# Designing a minibinder against a Sphingobacteriales cysteine methyltransferase

The target is a cysteine methyltransferase from Sphingobacteriales, possibly a single domain of the full protein. The binding site spans its N-terminal helix, a helix end and loop further along the chain, and its C-terminus.

Target sequence: MPKESPNLAKDFYTIVYEIVEQIPFGRVTTYGAIANAIGSKKSSRLVGIAMNHSHEIAPNLPAHRVVNRSGILTGQHHFLGEKSMIKLLTDEGLTIENNHVQQFEHIFWDPLNEL

Starting binder: DEEEFLTEILEEMEKVIARFEKRAKRNGGHGGNRGKIVRKLIRKLRMLRRLVLRLRKRFRREQ

This is the structural model for those sequences.
Amino acid sequence: MPKESPNLAKDFYTIVYEIVEQIPFGRVTTYGAIANAIGSKKSSRLVGIAMNHSHEIAPNLPAHRVVNRSGILTGQHHFLGEKSMIKLLTDEGLTIENNHVQQFEHIFWDPLNEL
Amino acid sequence: DEEEFLTEILEEMEKVIARFEKRAKRNGGHGGNRGKIVRKLIRKLRMLRRLVLRLRKRFRREQ
Repeated sequence: MPKESPNLAKDFYTIVYEIVEQIPFGRVTTYGAIANAIGSKKSSRLVGIAMNHSHEIAPNLPAHRVVNRSGILTGQHHFLGEKSMIKLLTDEGLTIENNHVQQFEHIFWDPLNEL
Repeated sequence: DEEEFLTEILEEMEKVIARFEKRAKRNGGHGGNRGKIVRKLIRKLRMLRRLVLRLRKRFRREQ
């Protein structure tokens, strides 16, 4: 992207965070599902970058509810507060084994279909 | 080719916006708190789409 796109990045981040706010308690979504709901399924890497910045920009965002397409907690190293990503998810009643959300198919929330 | 890539994104954004707009119309344009969220999302997606359009125009102009 051209270097003169700071408004584009900001507007993209804002939309990502608006969608993430709507993930229900006890449900998870994926970087790709968020990207699809923005109209660019190839932007899942950019969604990941937005989620990494959320810990500074929007610390109250339920960022722990965003996982990769296989249900793996790939963003867990960005959780530097009192509770780990695993703890945040298990507090919501989810089971995590080997950094994988169990029963992923049953708890997956797709913003394009469920908003 | 960057122009084709941006054109694909713009087409997908139109489909997504239309889908959310259809959902908002089925709810009579009201729908309480969820309806407000969807309408806000539609506005933001339209704004983002305009920025993508401007970016594509810059690639067409250059060289």

The binder has 63 residues in two helices. Helix 1 lies against target residues A37 to K42 and L112 to L115, while helix 2 runs mainly along the target helix from L8 to Q22. All structures and binding outcomes here are computational estimates, and none has been measured.

Each mutant is built on, and compared with, the best design so far, called the incumbent. Substitutions always refer to the binder and carry forward only where stated.

## 1. V16H

V16, in helix 1, rests against target A37, G39 and L112. Compared with the incumbent, the V16H mutant shows a large predicted loss of affinity.

The histidine keeps target L112 and hydrogen-bonds to the backbone of N36, but leaves A37 and G39. A small nonpolar side chain probably fits this close approach better than a polar ring.

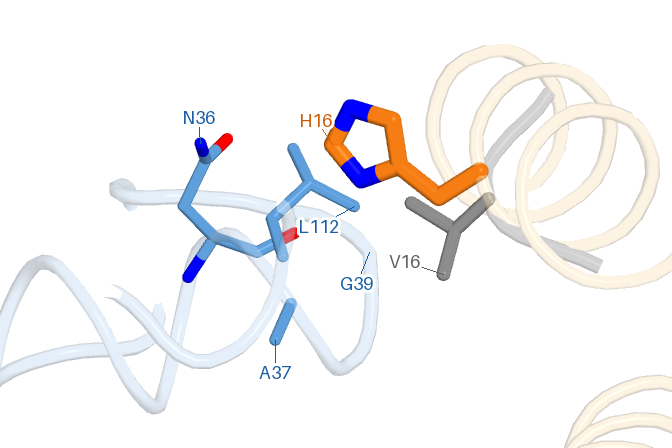
V16H with target N36, A37, G39 and L112; the old side chain is gray, the new one orange and the target's residues blue. In every panel, a dashed line is a polar contact in that particular model; the text goes by what most predictions agree on, which may be fewer bonds.

## 2. R23M

R23, in helix 1, hydrogen-bonds to the backbone of target L112 and L115 and leans on L115. The predicted effect of R23M is unfavorable for binding.

Methionine touches target N113 and L115 but cannot donate side-chain hydrogen bonds, which likely explains the loss. Binder R34 also loses contact with target L115.

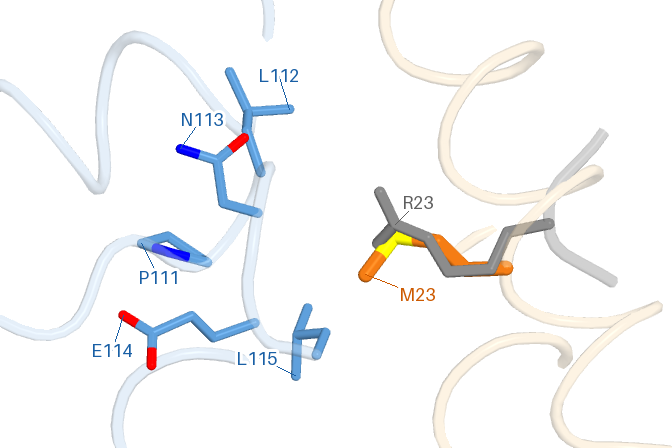
R23M with target residues P111 to L115.

## 3. I37E

I37, in helix 2, sits against target Q22. After I37E, the modelled interface is plausibly far less stable.

The mutant cannot be placed reliably on the target, so its contacts are unknown. Losing isoleucine's nonpolar surface may be the cost, perhaps compounded by a negative charge near target E18.

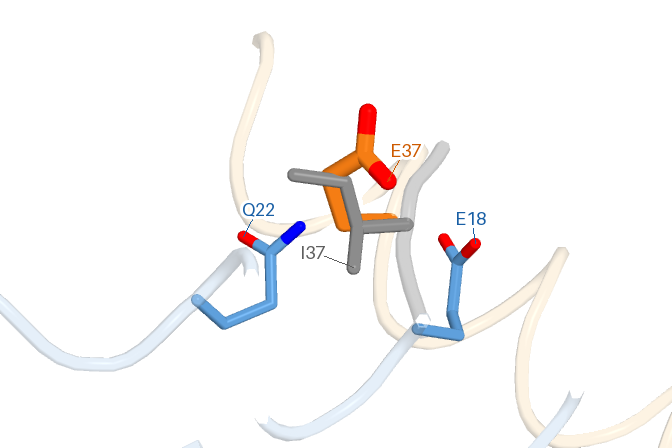
I37E with target E18 and Q22.

## 4. M13F

M13, in helix 1, lies over target G39. Our model suggests that M13F severely hinders recognition of the target.

No trustworthy binding arrangement emerges. Glycine leaves the target's backbone exposed, and a flexible methionine may settle against it more easily than a rigid ring.

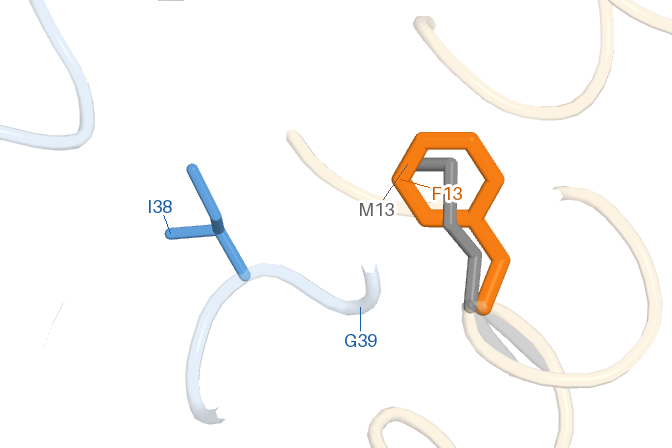
M13F with target I38 and G39.

## 5. R34E/L55T/R58H

In helix 2, R34 touches target L115, L55 grazes L8, and R58 has no lasting partner. With R34E/L55T/R58H, affinity is predicted to decrease.

Binder E34 leaves the target, T55 and H58 add nothing, and E12 picks up target K41. Reversing the charge near the target's C-terminus could be responsible, but the three substitutions cannot be separated.

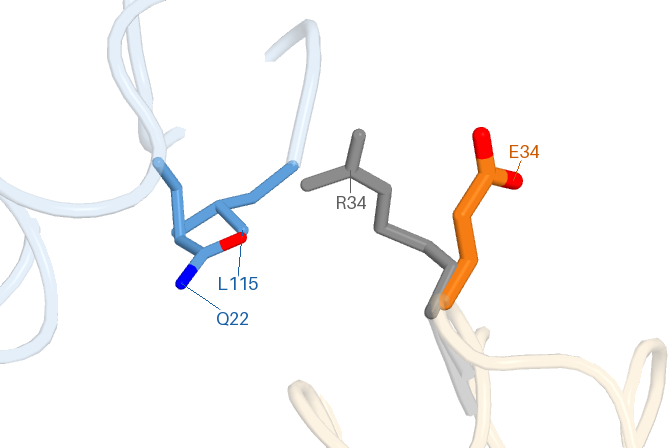
R34E with target Q22 and L115.

## 6. L51H

L51, in helix 2, contacts target N7, L8 and D11. Relative to the incumbent, the L51H mutant shows a predicted gain in affinity.

Histidine gives up target N7, keeps L8 and D11, and adds a hydrogen bond to D11. Offering that carboxylate a polar partner is the likely benefit. L51H carries forward.

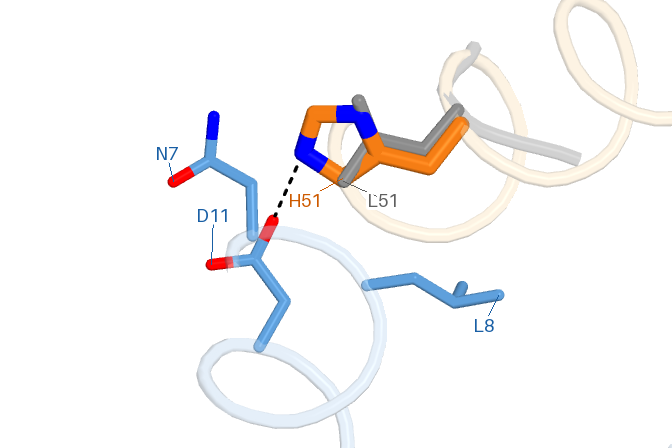
L51H with target N7, L8 and D11.

## 7. E8G/K40R/L45F

Binder E8 forms a salt bridge with target K42, K40 forms one with E18, and L45 nestles against I15 and I38. The computed effect of E8G/K40R/L45F is strongly unfavorable for binding.

Binder R40 and F45 keep their predecessors' partners, but G8 loses the salt bridge and L48 slips off target F12. Glycine may weaken helix 1, and phenylalanine may crowd the nonpolar center; neither is tested alone.

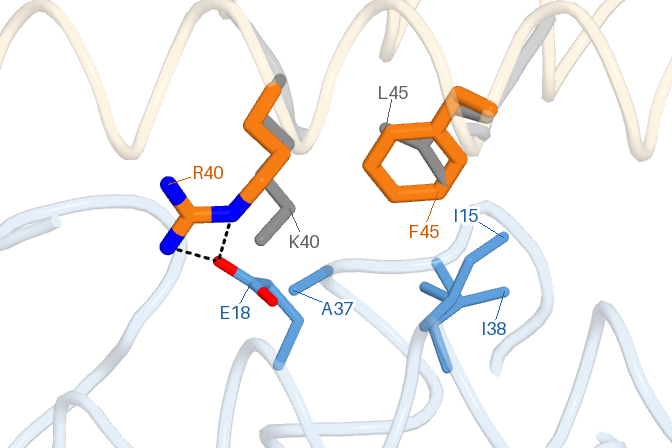
L45F and K40R with target I15, E18, A37 and I38.

## 8. F5Y/H51Y

Binder F5 lies along target K42, while H51 touches L8 and D11 and hydrogen-bonds to the latter. The predicted interface after F5Y/H51Y is plausibly much less stable.

Binder Y5 keeps target K42, but Y51 retains only L8, and binder L48 loses target F12. The missing bond to D11 is a reasonable suspect, consistent with mutant 6, although F5Y may contribute.

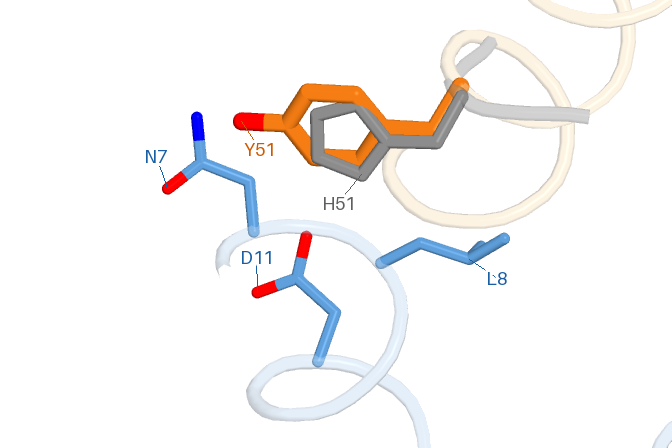
H51Y with target N7, L8 and D11.

## 9. E8I/M13N/R19N

In helix 1, E8 pairs with target K42, M13 covers G39, and R19 rests on L112 while hydrogen-bonding to N113. The model suggests that E8I/M13N/R19N greatly hinders recognition.

Binder N13 gains hydrogen bonds to the backbone of target I38 and G39. However, I8 loses the salt bridge, N19 only brushes target L112, and binder L48 leaves target F12. The new bonds apparently cannot offset these losses.

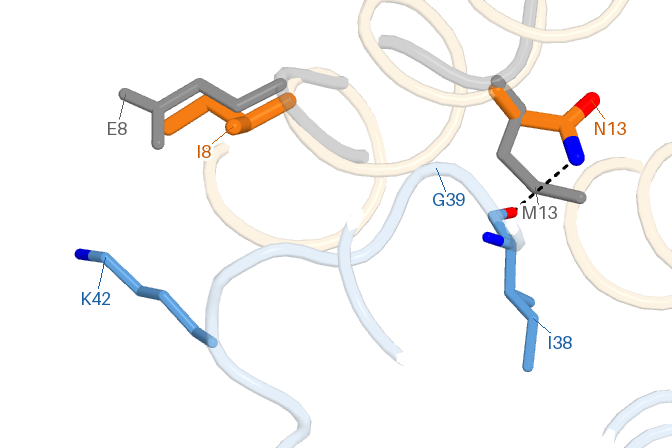
M13N and E8I with target I38, G39 and K42.

## 10. I37R/L45Y/L55I

In helix 2, I37 meets target Q22, L45 meets I15 and I38, and L55 skims P2, K3 and L8. With I37R/L45Y/L55I, predicted affinity falls sharply.

The model finds no dependable placement. Both charged replacements for I37 and both aromatic replacements for L45 occur in poor mutants, so either position could be responsible.

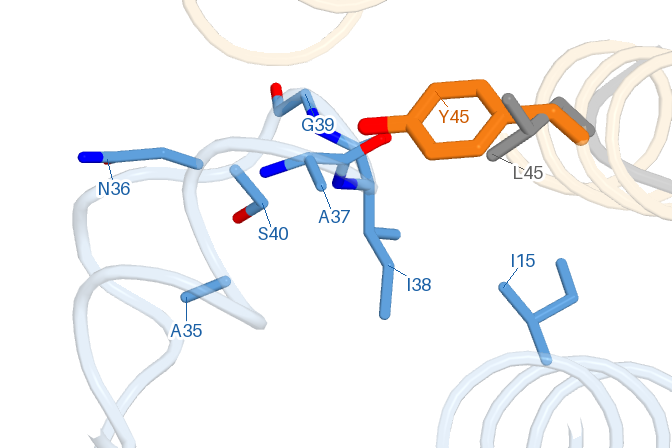
L45Y, laid onto the earlier design's pose, with target I15 and A35 to S40.

## 11. E8Y/R19N/L48F

Binder E8 pairs with target K42, R19 engages L112 and N113, and L48 sits among L8, D11, F12 and I15. Against the incumbent, E8Y/R19N/L48F shows a predicted loss of affinity.

Binder F48 adds target I38, but Y8 and N19 make only glancing contacts, and R23 loses its bond to target L112. The weakened polar contacts of helix 1 may outweigh anything the ring adds.

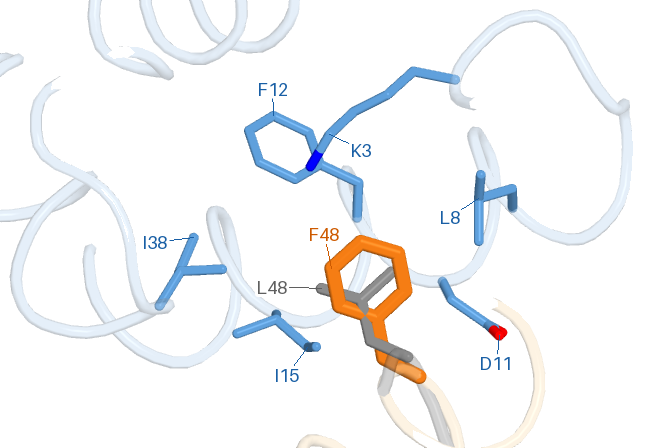
L48F with target K3, L8, D11, F12, I15 and I38.

## 12. K44Y/L55M

In helix 2, K44 lies across target T14, I15 and E18, and L55 lightly touches P2, K3 and L8. The modelled effect of K44Y/L55M is highly unfavorable for binding.

The binder shifts: Y44 now contacts target D11, F12 and I38, M55 loses touch, and binder E12 and V16 leave target G39. The tyrosine may be too bulky for the original arrangement, though it is not tested alone.

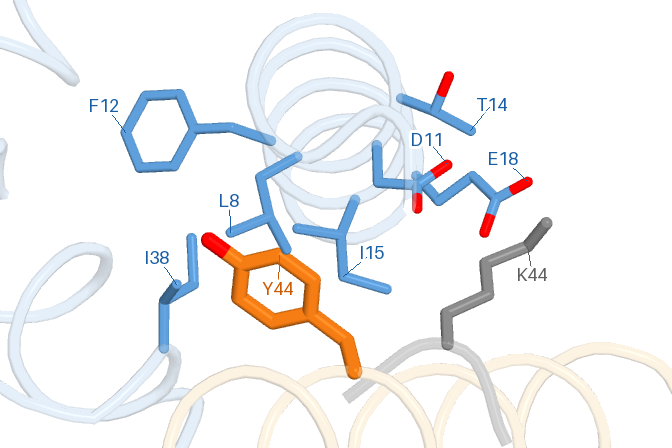
K44Y with target L8, D11, F12, T14, I15, E18 and I38.

## 13. F5E/K44L

Binder F5 rests on target K42, and K44 on T14, I15 and E18. After F5E/K44L, the computed interface is plausibly more stable.

Binder E5 has no persistent contact, while L44 keeps all three partners. Leucine may cover target I15 without the cost of burying a charge, and it favors a helix, but the gain belongs to the pair. Both substitutions carry forward.

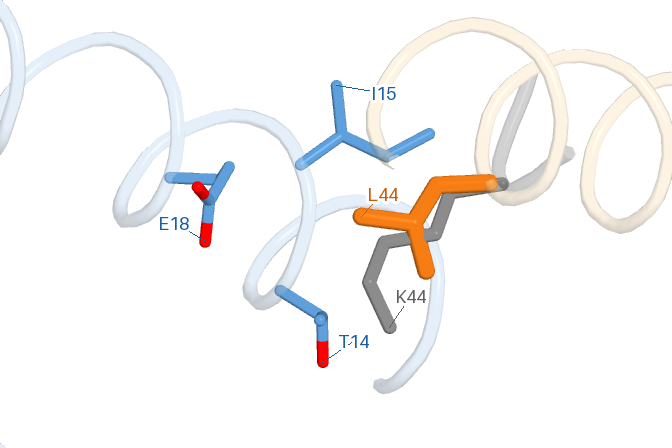
K44L with target T14, I15 and E18.

## 14. F20W/L48Y

Binder F20 touches target L112, and L48 contacts L8, D11, F12 and I15. Our model suggests that F20W/L48Y leaves recognition about the same.

Binder W20 adds target P111, L115 and a hydrogen bond to the A37 backbone, while Y48 keeps leucine's partners. Binder V16, R23 and H51 lose contact with target L112, L115 and L8 respectively, so gains and losses may cancel.

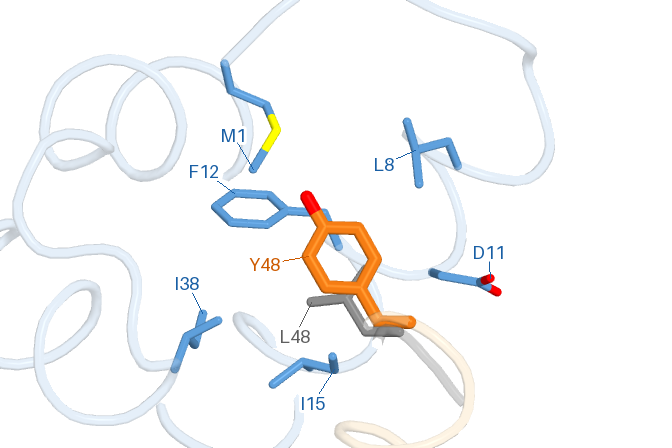
L48Y with target M1, L8, D11, F12, I15 and I38.

## 15. R19H/F20Y/L48Y

Binder R19 and F20 both touch target L112, R19 also bonds to N113, and L48 occupies the patch around F12. With R19H/F20Y/L48Y, affinity is expected to stay roughly level.

Binder H19 and Y20 hydrogen-bond to the backbone of target L112 and P111 respectively, and Y48 reaches M1 and I38. Binder R23 trades its bond to target L112 for one to N113. The contacts seem rearranged rather than improved.

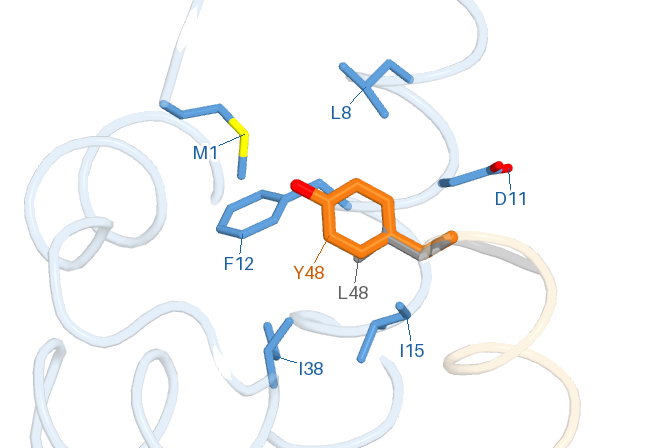
L48Y with target M1, L8, D11, F12, I15 and I38.

## 16. I9L/L48Y/L55Y

Binder I9 now only grazes target G39 and S40, L48 contacts L8, D11, F12 and I15, and L55 brushes L8. Compared with the incumbent, I9L/L48Y/L55Y shows a predicted gain in affinity.

Binder L9 settles against target P2 and S40, Y48 adds I38, and Y55 covers P2, S5 and L8. Binder M13 leaves target G39, and H51 keeps only its hydrogen bond. Since L48Y also appears in two neutral mutants, better coverage of the target's N-terminus by L9 and Y55 is a plausible but unproven explanation. All three carry forward.

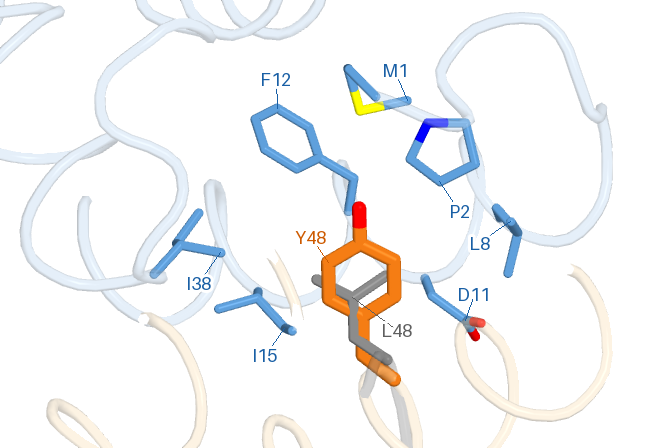
L48Y with target M1, P2, L8, D11, F12, I15 and I38.

## 17. L6Y/R23W

In helix 1, L6 touches target P2, and R23 hydrogen-bonds to the backbone of L112 and L115. The predicted effect of L6Y/R23W is unfavorable for binding.

Binder Y6 keeps target P2, but W23 loses both bonds and scarcely reaches L115. Binder R19 and R34 pick up bonds to those same backbone positions, apparently without compensating. This echoes R23M, though L6Y may share the cost.

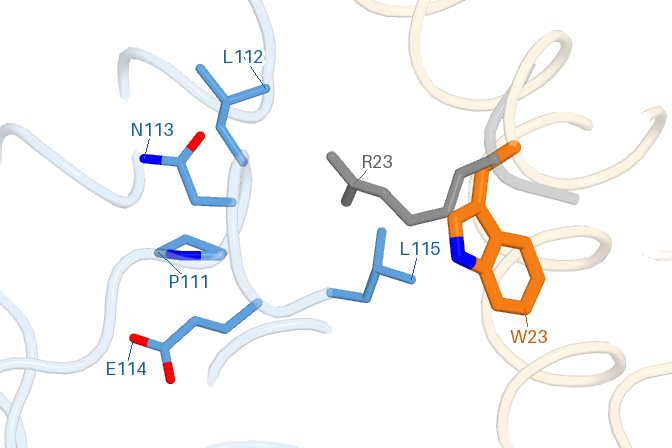
R23W with target residues P111 to L115.

## Final design

The best design is mutant 16, which carries F5E/I9L/K44L/L48Y/L51H/L55Y. It is predicted to bind far better than the starting binder, and its interface is modelled with confidence. In it, binder E5 also hydrogen-bonds to the backbone of target M1.

Final sequence: DEEEELTELLEEMEKVIARFEKRAKRNGGHGGNRGKIVRKLIRLLRMYRRHVLRYRKRFRREQ

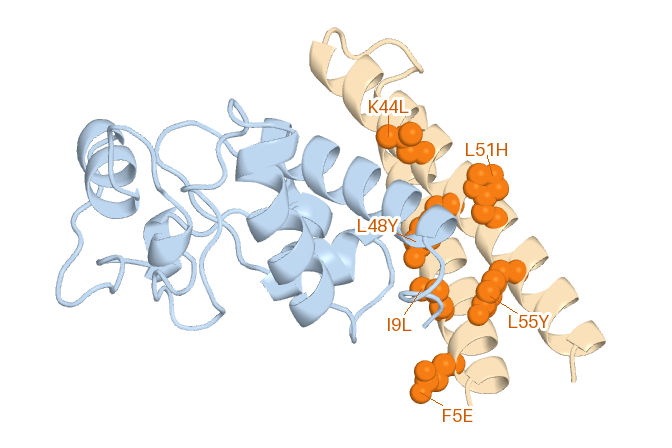
The final complex, with the target pale blue, the binder pale orange and side chains that differ from the start as orange spheres.

## What this target wants from a binder

Along helix 2, the predictions favor aliphatic side chains at binder positions 37, 41, 44 and 45, facing target Q22, I19, I15 and I38. Position 48 accommodates leucine or tyrosine against target L8 and F12. Polar partners flank this strip: histidine at 51 for target D11, and a basic residue at 40 for E18. Leucine at 9 and tyrosine at 55, introduced together with Y48, cover target P2.

Along helix 1, the predictions favor a small nonpolar residue at 16, an aromatic at 20 against target L112, and arginine at 23 for the target's C-terminal backbone. Arginine or histidine at 19 can hydrogen-bond nearby. Glutamate at 8 appears worth keeping for target K42, although it is never replaced alone.

The clearest predicted changes to avoid are histidine at 16, phenylalanine at 13, glutamate at 37 and methionine at 23. Aromatics at 44, 45 and 51 also look risky, but that evidence comes only from combined substitutions.